Designing a minibinder against the thioesterase YigI

An arginine on a loop, able to form both salt bridges and hydrogen bonds, stands out at this site on the bacterial medium/long-chain acyl-CoA thioesterase YigI. The site also takes in a second loop and strands bearing valines, leucines, methionines, a glutamate and a lysine. All structures and binding effects described here are computed, and none is measured.

The target sequence is: MTAPADPHFSSRVRESFARQKAMALIGASLGVVTPGAVEIALPFRDDLTQQKGFVHGGIIGMIADTACGYAAFSLMPAGCSLVTVEYKINILAPATTALVARGEVVKAGRTLTVARAEVYAQDRTHVATMQQTLMMLAGRPDHPE

The starting binder, a helical design of 63 residues, is: SSDEEEERLQDELFRKHSRLWNVYPISDARKREIVDALNEMGYAEAIKLVDRAEAIERAKAAQ

The predicted pose of the binder on its target:
């Protein structure tokens, strides 16, 4: 089920992402947006690293989490928002380059969506994998009025 | 209003589903079953299912 409920899903995703101050803080940008799939790019910066010079695991988590969320959001009707119920992340390799998080819906349902994100380094090293369960809040908009 | 009641049910479902998911050691296979079931019912019925699933987990923990 890959058809979006909202034909304006791409602009809705991009506008929501633009309001995320946390993404701006870390310098993340939204790449490709298709129904049920999104990419988030993160340039490398020294101030995003942990004590050994690798991108902090929490920062990796931020882009994976957001990629899952927008993959799910892209299939939802206008006028909805979502909340994360759970995610699990496995860090598979350290990272010292720019990263791309690729989020994809695994199963979209009326209320609950399961999404997955994969994070890759510039040389295509598989840095992390995440699965997330999300709940749609029908009729409760994504942004404050 | 009915919109206010629906929002209360959404919030209750979120709280209870999140507790079930994050407090108890539920297998991935069981989580998939519950997700599929919850997606086939309205909020009130979903809450009842989650309550029953939590009761089962609490009974296991008491053994």
């Amino acid at each position: 089920m890959t058809a979006p409920a909202d034909p304006h899903f791409s602009s809705r995703v991009r506008e929501s992402f633009a309001r995320q101050k946390a993404m701006a803080l870390i310098g993340a940008s939204l790449g490709v947006v298709t129904p049920g799939a999104v990419e988030i790019a993160l340039p490398f910066r020294d101030d995003l690293t942990q004590q050994k010079g690798f991108v902090h695991g929490g920062i990796i988590g931020m882009i994976a989490d957001t990629a899952c969320g927008y993959a799910a959001f892209s299939l939802m009707p206008a006028g909805c928002s979502l909340v994360t119920v759970e995610y699990k992340i496995n860090i598979l390799a350290p990272a010292t380059t720019a990263l791309v998080a690729r989020g994809e819906v695994v199963k979209a349902g009326r209320t609950l969506t399961v999404a997955r994100a994969e994070v890759y380094a510039q040389d295509r090293t598989h840095v992390a994998t995440m699965q997330q369960t999300l709940m749609m809040l029908a009729g409760r908009p994504d942004h404050p009025e | 209003s009915s919109d206010e009641e629906e929002e209360r049910l959404q919030d209750e479902l979120f709280r209870k589903h999140s507790r079930l998911w994050n407090v108890y050691p539920i297998s991935d296979a069981r989580k998939r079953e519950i997700v599929d079931a919850l997606n086939e019912m309205g909020y009130a019925e979903a809450i009842k299912l989650v309550d029953r699933a939590e009761a089962i987990e609490r009974a296991k923990a008491a053994q």

The binder meets the target mainly through its first two helices. Below, residues numbered up to 63 are the binder's, and all higher numbers are the target's. Each step is compared with the baseline, the best design so far.

Does Asn39→Trp leave the target bound more firmly than the starting design does? No, far less firmly, by prediction. Asn39, on helix 2, rests against the target's Gly109 and Leu112 and hydrogen-bonds to the backbone of Arg110, Thr111 and Leu112. With tryptophan, no reliable bound arrangement emerges. The large ring probably cannot fit where the small amide meets the loop, so Asn39 stays.

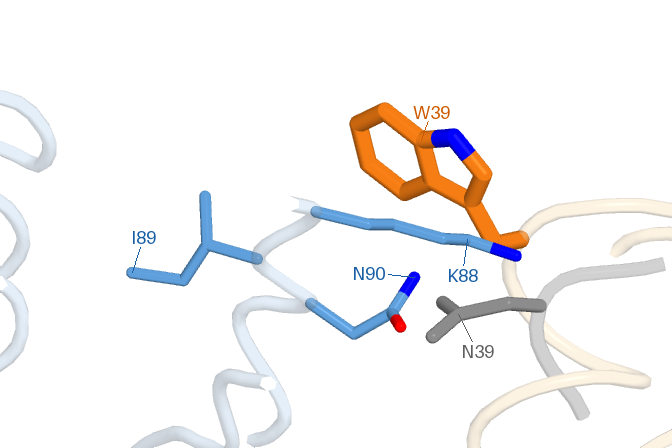
Asn39→Trp near target Lys88, Ile89 and Asn90, with the old binder laid onto the new pose, the old side chain gray, the new one orange and target residues blue. Dashes in these pictures mark polar contacts in a single prediction; some don't hold up in repeat predictions, and the text doesn't count them.

How does binding shift, if at all, with Asp11→His/Ser18→Val? It is predicted to shift downward, and the baseline stands. On helix 1, Asp11 forms a salt bridge with target Arg140, whereas His11 finds no lasting partner. Val18 settles against Val85, which serine only grazes, and the binder's Asp3 picks up Arg140. These gains may not repay the lost bridge, though either mutation could be responsible.

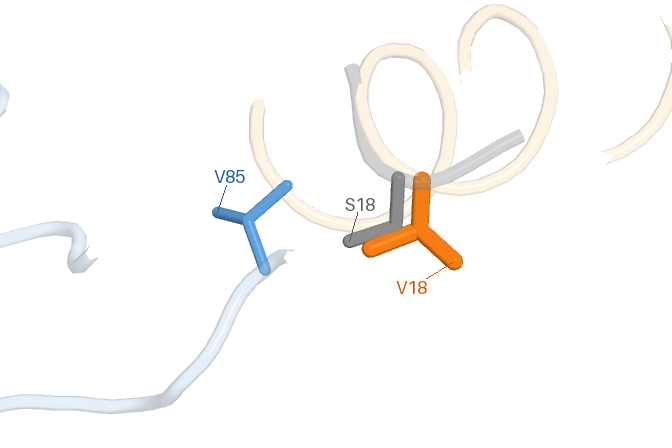
Ser18→Val beside target Val85.

True or false: Gln10→Lys/Tyr43→Leu weakens binding? True, predicted binding is much weaker. Gln10, on helix 1, lies against target Leu137 and hydrogen-bonds to Arg140 and the backbone of Ala138, while Tyr43, on helix 3, only brushes Thr111 and Ala138. The variant cannot be placed with confidence and is dropped. Lysine cannot accept a hydrogen bond and might repel Arg140, but its effect is not isolated.

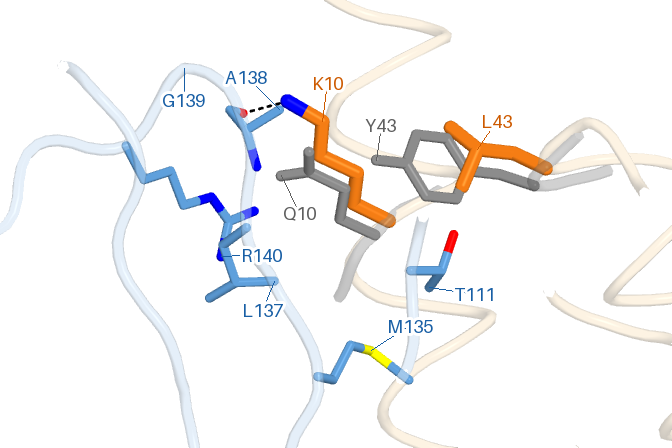
Gln10→Lys/Tyr43→Leu with target Thr111, Leu137, Ala138 and Arg140.

What happens to binding if Asn22→Trp/Asn39→Phe is introduced? Computed binding decreases sharply, so both asparagines remain. Asn22, on helix 1, hydrogen-bonds to the backbone of target Val85, much as Asn39 does around Arg110. The variant has no dependable pose, plausibly because bulky aromatic rings cannot reproduce those close polar contacts.

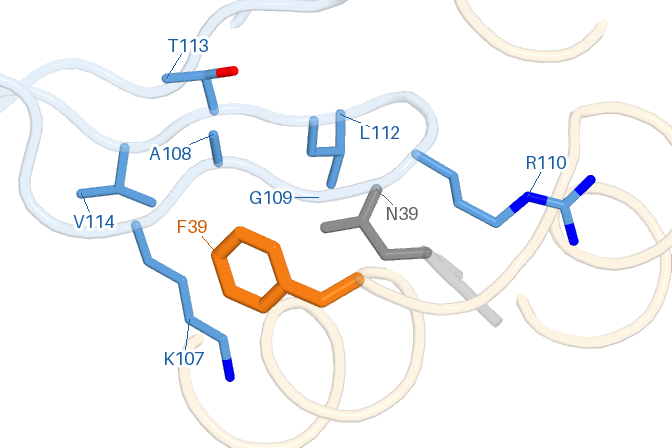
Asn39→Phe with target Lys107, Gly109, Arg110 and Leu112.

Is the target held more firmly with Tyr43→Asn than with the baseline? No, the modelled hold is less firm, and tyrosine is retained. Asparagine keeps a faint contact with target Thr111 and loses the one with Ala138. Such marginal contacts do not readily explain the decline.

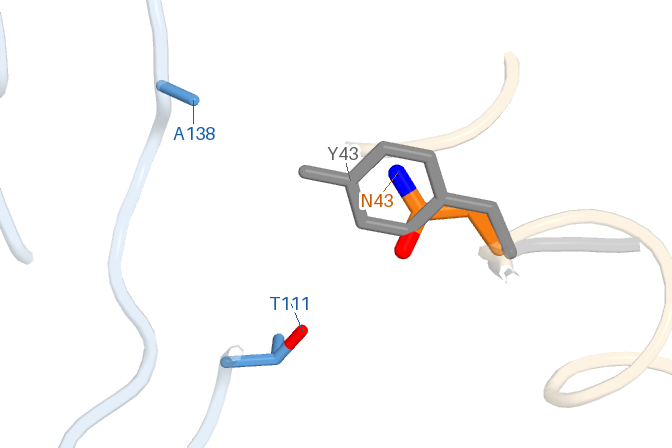
Tyr43→Asn with target Thr111 and Ala138.

Can you tell me which way binding moves, if it moves, with Glu7→Gln/Asn39→Asp? It moves far downward in the prediction, and the pair is discarded. Glu7, on helix 1, lies against target Arg140 in the baseline, but the variant's contacts are too uncertain to read. Aspartate is about the size of asparagine, yet it is charged and cannot donate a hydrogen bond to a backbone carbonyl. That may be the trouble, although Gln7 could contribute.

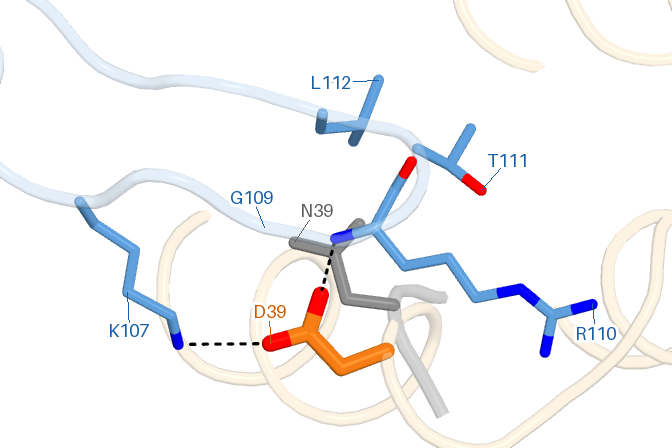
Asn39→Asp with target Gly109, Arg110, Thr111 and Leu112.

Is it true that Glu7→Arg/Phe14→Leu makes a weaker binder? No, it makes a stronger one by prediction, and this becomes the baseline. Arg7 still lies against target Arg140, despite their like charges, and forms a salt bridge with Glu145. On helix 1, Leu14 keeps phenylalanine's contacts with Val83 and Met135 but gives up Val85. The gain could come from the new bridge, from an easier fit of leucine on the nonpolar strands, or from both.

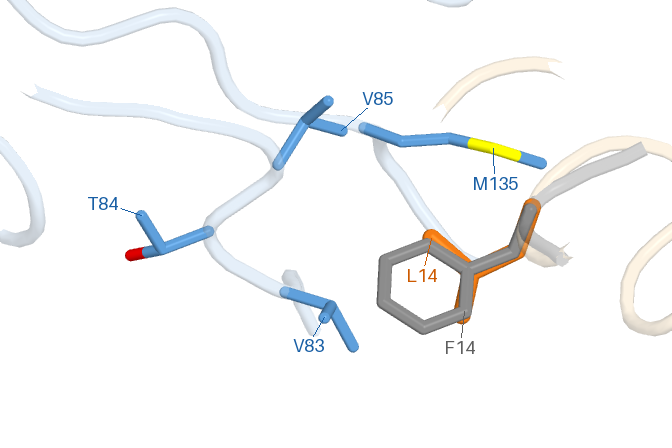
Phe14→Leu with target Val83, Val85 and Met135.

Suppose Glu6→Arg/Gln10→Leu goes in: what becomes of binding? It is predicted to fall steeply, and neither mutation is kept. Glu6, on helix 1, hardly reaches target Ala138, whereas Gln10 hydrogen-bonds to that loop. No trustworthy pose is found for the variant. Leucine's side chain cannot make those bonds, and another arginine may be unwelcome near Arg140.

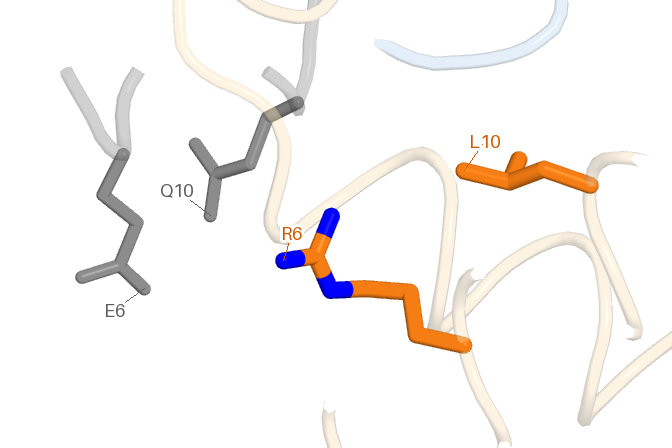
Glu6→Arg/Gln10→Leu, with the old binder laid onto the new pose and no target residue near enough to draw.

Does Gln10→Phe/Asn39→Gln give a firmer grip than the baseline has? No, the computed grip is far looser, and the baseline is unchanged. Two amides that bond to target loops are replaced at once, and the binder's position becomes uncertain. Phenylalanine has no polar group for Ala138 or Arg140, and glutamine's extra carbon may carry its amide out of register with the backbone around Arg110.

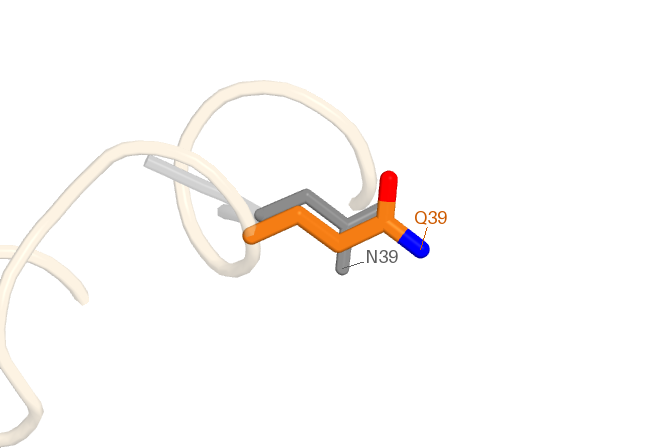
Asn39→Gln, with the old binder overlaid on the new pose and no target residue within drawing range.

What shift in binding, if any, comes with Asp11→Trp/Met41→Lys? A large downward shift is predicted, with no reliable pose, so the pair is set aside. Tryptophan cannot replace Asp11's salt bridge to target Arg140. Met41, in a binder loop, uses its backbone to hydrogen-bond to Arg110. Lysine could in principle do the same, but its positive charge may be disfavored there.

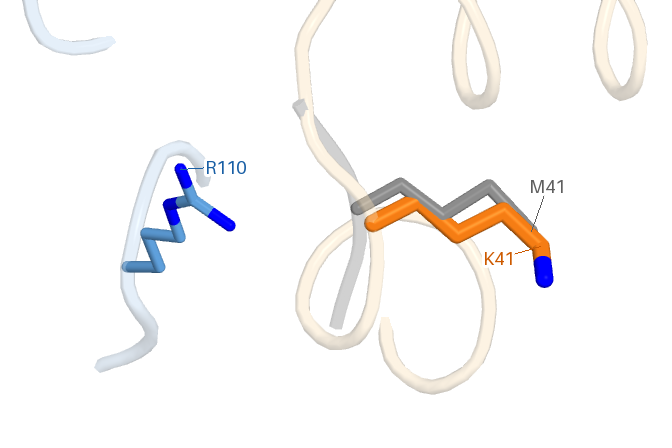
Met41→Lys with target Arg110.

True or false: Leu38→Tyr loosens the binder's hold? True, and by a wide margin in the prediction. Leu38, on helix 2, makes a nonpolar contact with target Leu112, and with tyrosine the binder has no convincing placement. The longer, rigid, hydroxyl-tipped side chain probably does not fit that space, so leucine stays.

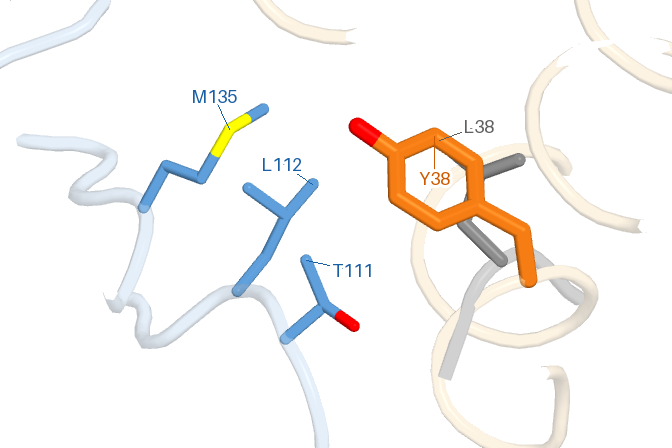
Leu38→Tyr with target Thr111, Leu112 and Met135.

If Asp11→Leu/Leu13→Phe is introduced, what does binding do? Modelled binding decreases greatly, and the variant, whose pose is uncertain, is dropped. The acidic partner of target Arg140 is removed again, while Leu13, which rests on Met135 from helix 1, gains bulk. Lost charge pairing and crowding are both plausible causes.

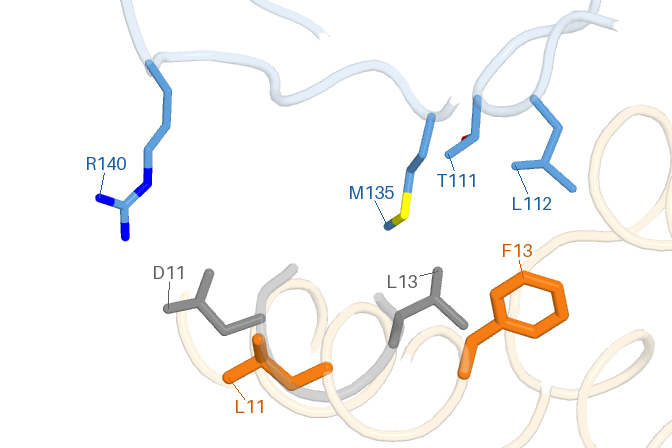
Asp11→Leu/Leu13→Phe with target Leu112, Met135 and Arg140.

Would Trp21→Phe hold the target more firmly than the baseline does? Yes, more firmly by prediction, and it is carried forward. Trp21, on helix 1, lies against target Val85 and Glu86 and hydrogen-bonds to the latter. Phenylalanine keeps both packing contacts without the bond, and the binder's Lys31 now also packs against Glu86, its salt-bridge partner. The hydrogen bond appears dispensable, and the smaller ring may let Lys31 settle closer.

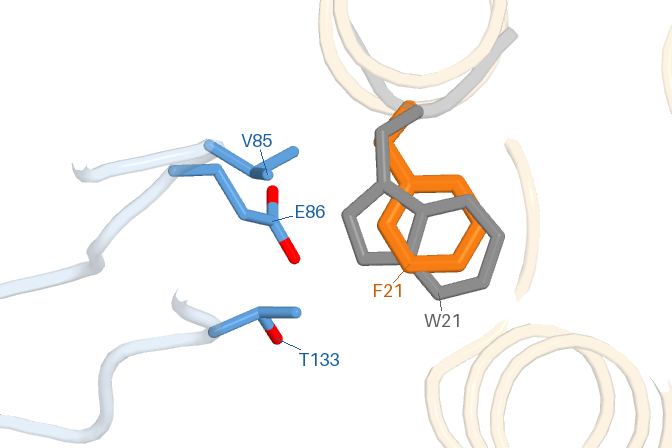
Trp21→Phe with target Val85, Glu86 and Thr133.

How, if at all, does His17→Leu/Asp28→Glu shift binding? It shifts predicted binding upward, and both mutations join the baseline. On helix 1, Leu17 touches target Val85 and Leu112 just as histidine does, and a nonpolar side chain probably suits them better. On helix 2, Asp28 has no steady contact, while Glu28 comes near the like-charged Glu86. Chemistry points toward the leucine, but this step cannot divide the credit.

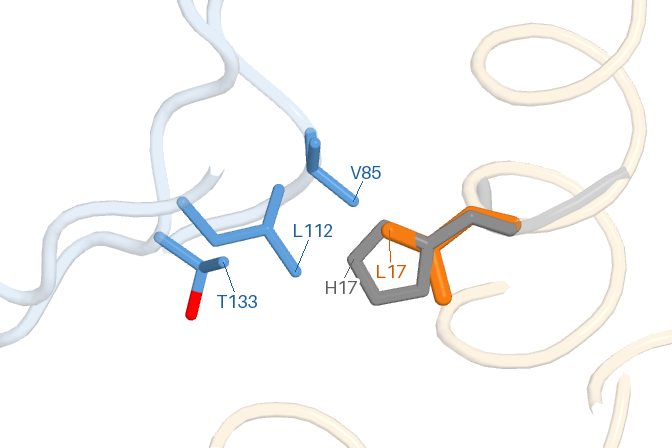
His17→Leu with target Val85, Leu112 and Thr133.

Is it true or false that Gln10→Ala/Leu13→Ser weakens the binder? True, it is predicted to be weaker and is not kept. In the baseline both residues lie against target Met135, and Gln10 also engages Leu137, Ala138 and Arg140. The short replacements make only glancing contacts, and glutamine's hydrogen bonds vanish. A new bond from Arg7's backbone to Arg140 and packing of Tyr43 against Met135 apparently fail to compensate.

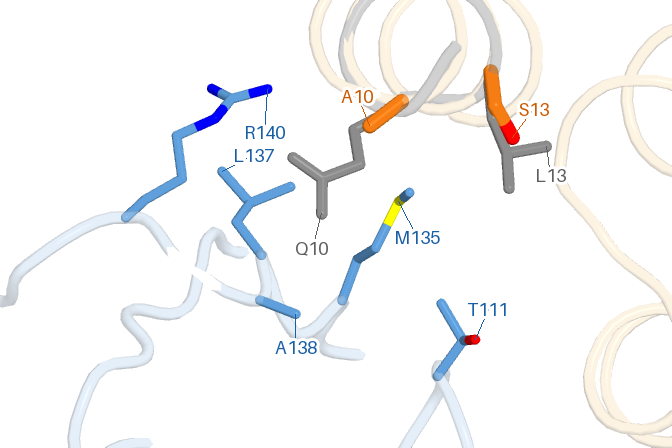
Gln10→Ala/Leu13→Ser with target Met135, Leu137, Ala138 and Arg140.

What happens to binding on introducing Ser18→Ala/Leu38→Glu? Computed binding decreases, and the baseline holds. The contacts hardly change: Ala18 skims target Val85 as serine does, and Glu38 still meets Leu112. The cost may lie in pressing a charged group against a nonpolar residue, though an effect of alanine is not excluded.

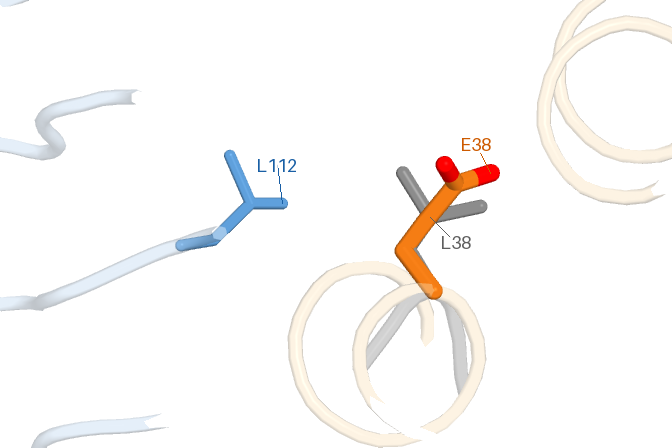
Leu38→Glu beside target Leu112.

Does Leu17→Gln/Phe21→Asn bind the target more firmly than the baseline? No, far less firmly in the prediction, so both are left behind. Gln17 keeps target Val85 but loses Leu112. Asn21 keeps the ring's contact with Glu86 and adds a hydrogen bond to it, and the binder's Arg32 bonds to Gln131. The added polar contacts seem a poor trade for nonpolar cover over the strands.

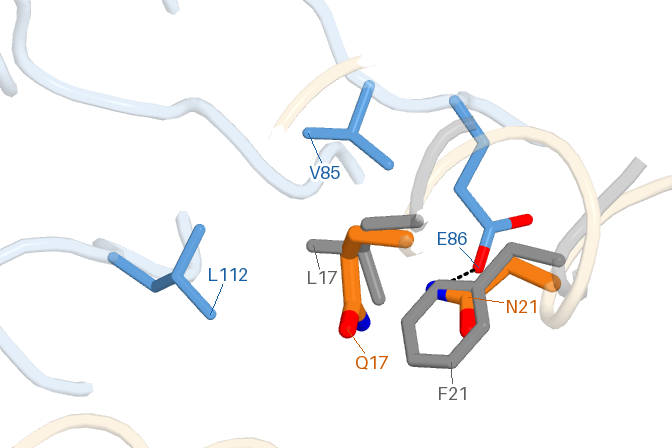
Leu17→Gln/Phe21→Asn with target Val85, Glu86 and Leu112.

Could you say how binding changes, if it does, with Ser18→Val/Asn39→Gly? It is predicted to shift downward, and the pair is not adopted. Glycine retains only a backbone-to-backbone hydrogen bond with target Arg110, while Val35 loses Leu112 and Met41 loses its bond to Arg110. Val18 gains packing against Val85, Tyr43 settles against Thr111 and Met135, and Arg7 bridges to Glu145. The losses suggest that Asn39 helps seat its neighbors as well as itself.

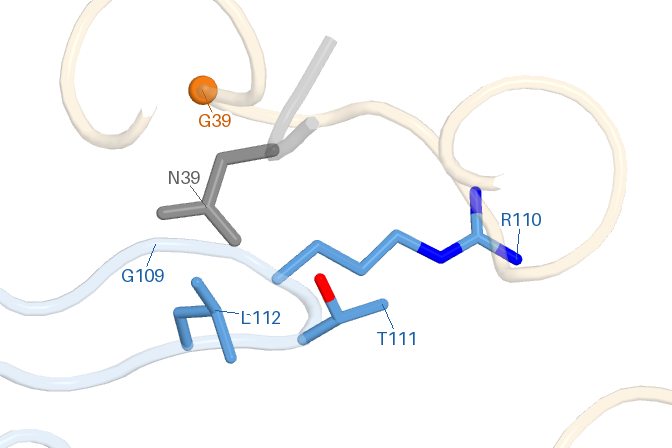
Asn39→Gly with target Gly109, Arg110, Thr111 and Leu112.

True or false: Phe21→Asn by itself makes a weaker binder? True, predicted binding is weaker, so phenylalanine remains. Asn21 still lies against target Glu86, and Arg7 gains the bridge to Glu145, but a small amide presumably offers less packing surface than a ring. The decline is milder than with Leu17→Gln/Phe21→Asn, which implies that Leu17 matters in its own right.

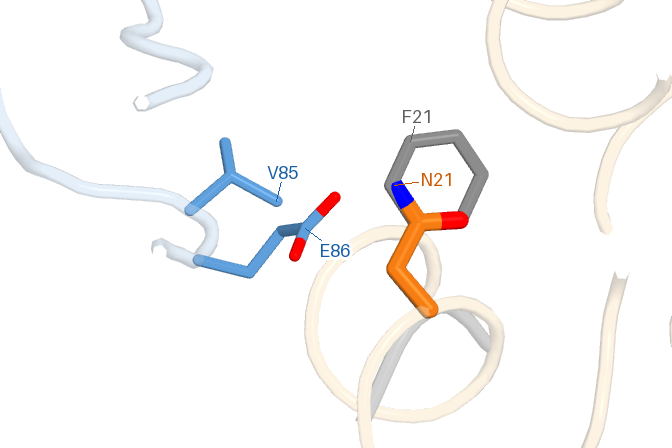
Phe21→Asn with target Val85 and Glu86.

The best design overall carries Glu7→Arg/Phe14→Leu/His17→Leu/Trp21→Phe/Asp28→Glu. It is predicted to bind far better than the starting design, and its interface is modelled with confidence.

Its sequence is: SSDEEERRLQDELLRKLSRLFNVYPISEARKREIVDALNEMGYAEAIKLVDRAEAIERAKAAQ

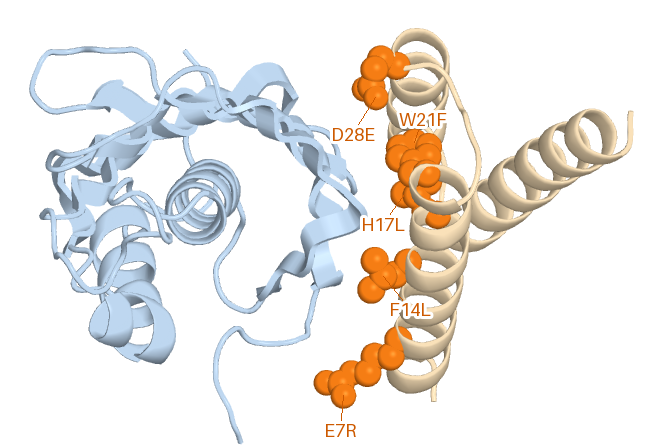
The whole final complex, with the target pale blue, the binder pale orange and the side chains that differ from the start as orange spheres.

What, then, does YigI want from a binder? Over the strands bearing target Val83, Val85, Leu112 and Met135, the predictions favor medium-sized nonpolar side chains: leucines at binder positions 13, 14, 17 and 38, although only position 38 is tested alone. At position 21, against Glu86, they prefer phenylalanine to both tryptophan and asparagine.

At the target's loops, the predictions favor well-placed polar groups: Asn39 for the backbone from Arg110 to Leu112, Gln10 for Ala138 and Arg140, and Asp11 for the charge of Arg140. Every variant that replaces one of these fares worse, though most carry a second mutation. Tyrosine is also preferred to asparagine at position 43. The best design keeps Asn22's bond to the Val85 backbone and the untested salt bridges from Lys31 to Glu86 and from Asp36 to Lys107. Arg7 and Glu28 are tolerated near like charges, but neither is shown to help alone, and Arg7's bridge to Glu145 is absent from the final model.

The predictions disfavor aromatic bulk at positions 38 and 39, polar or charged replacements on the nonpolar face, and giving up the amides that bond to the target's backbone.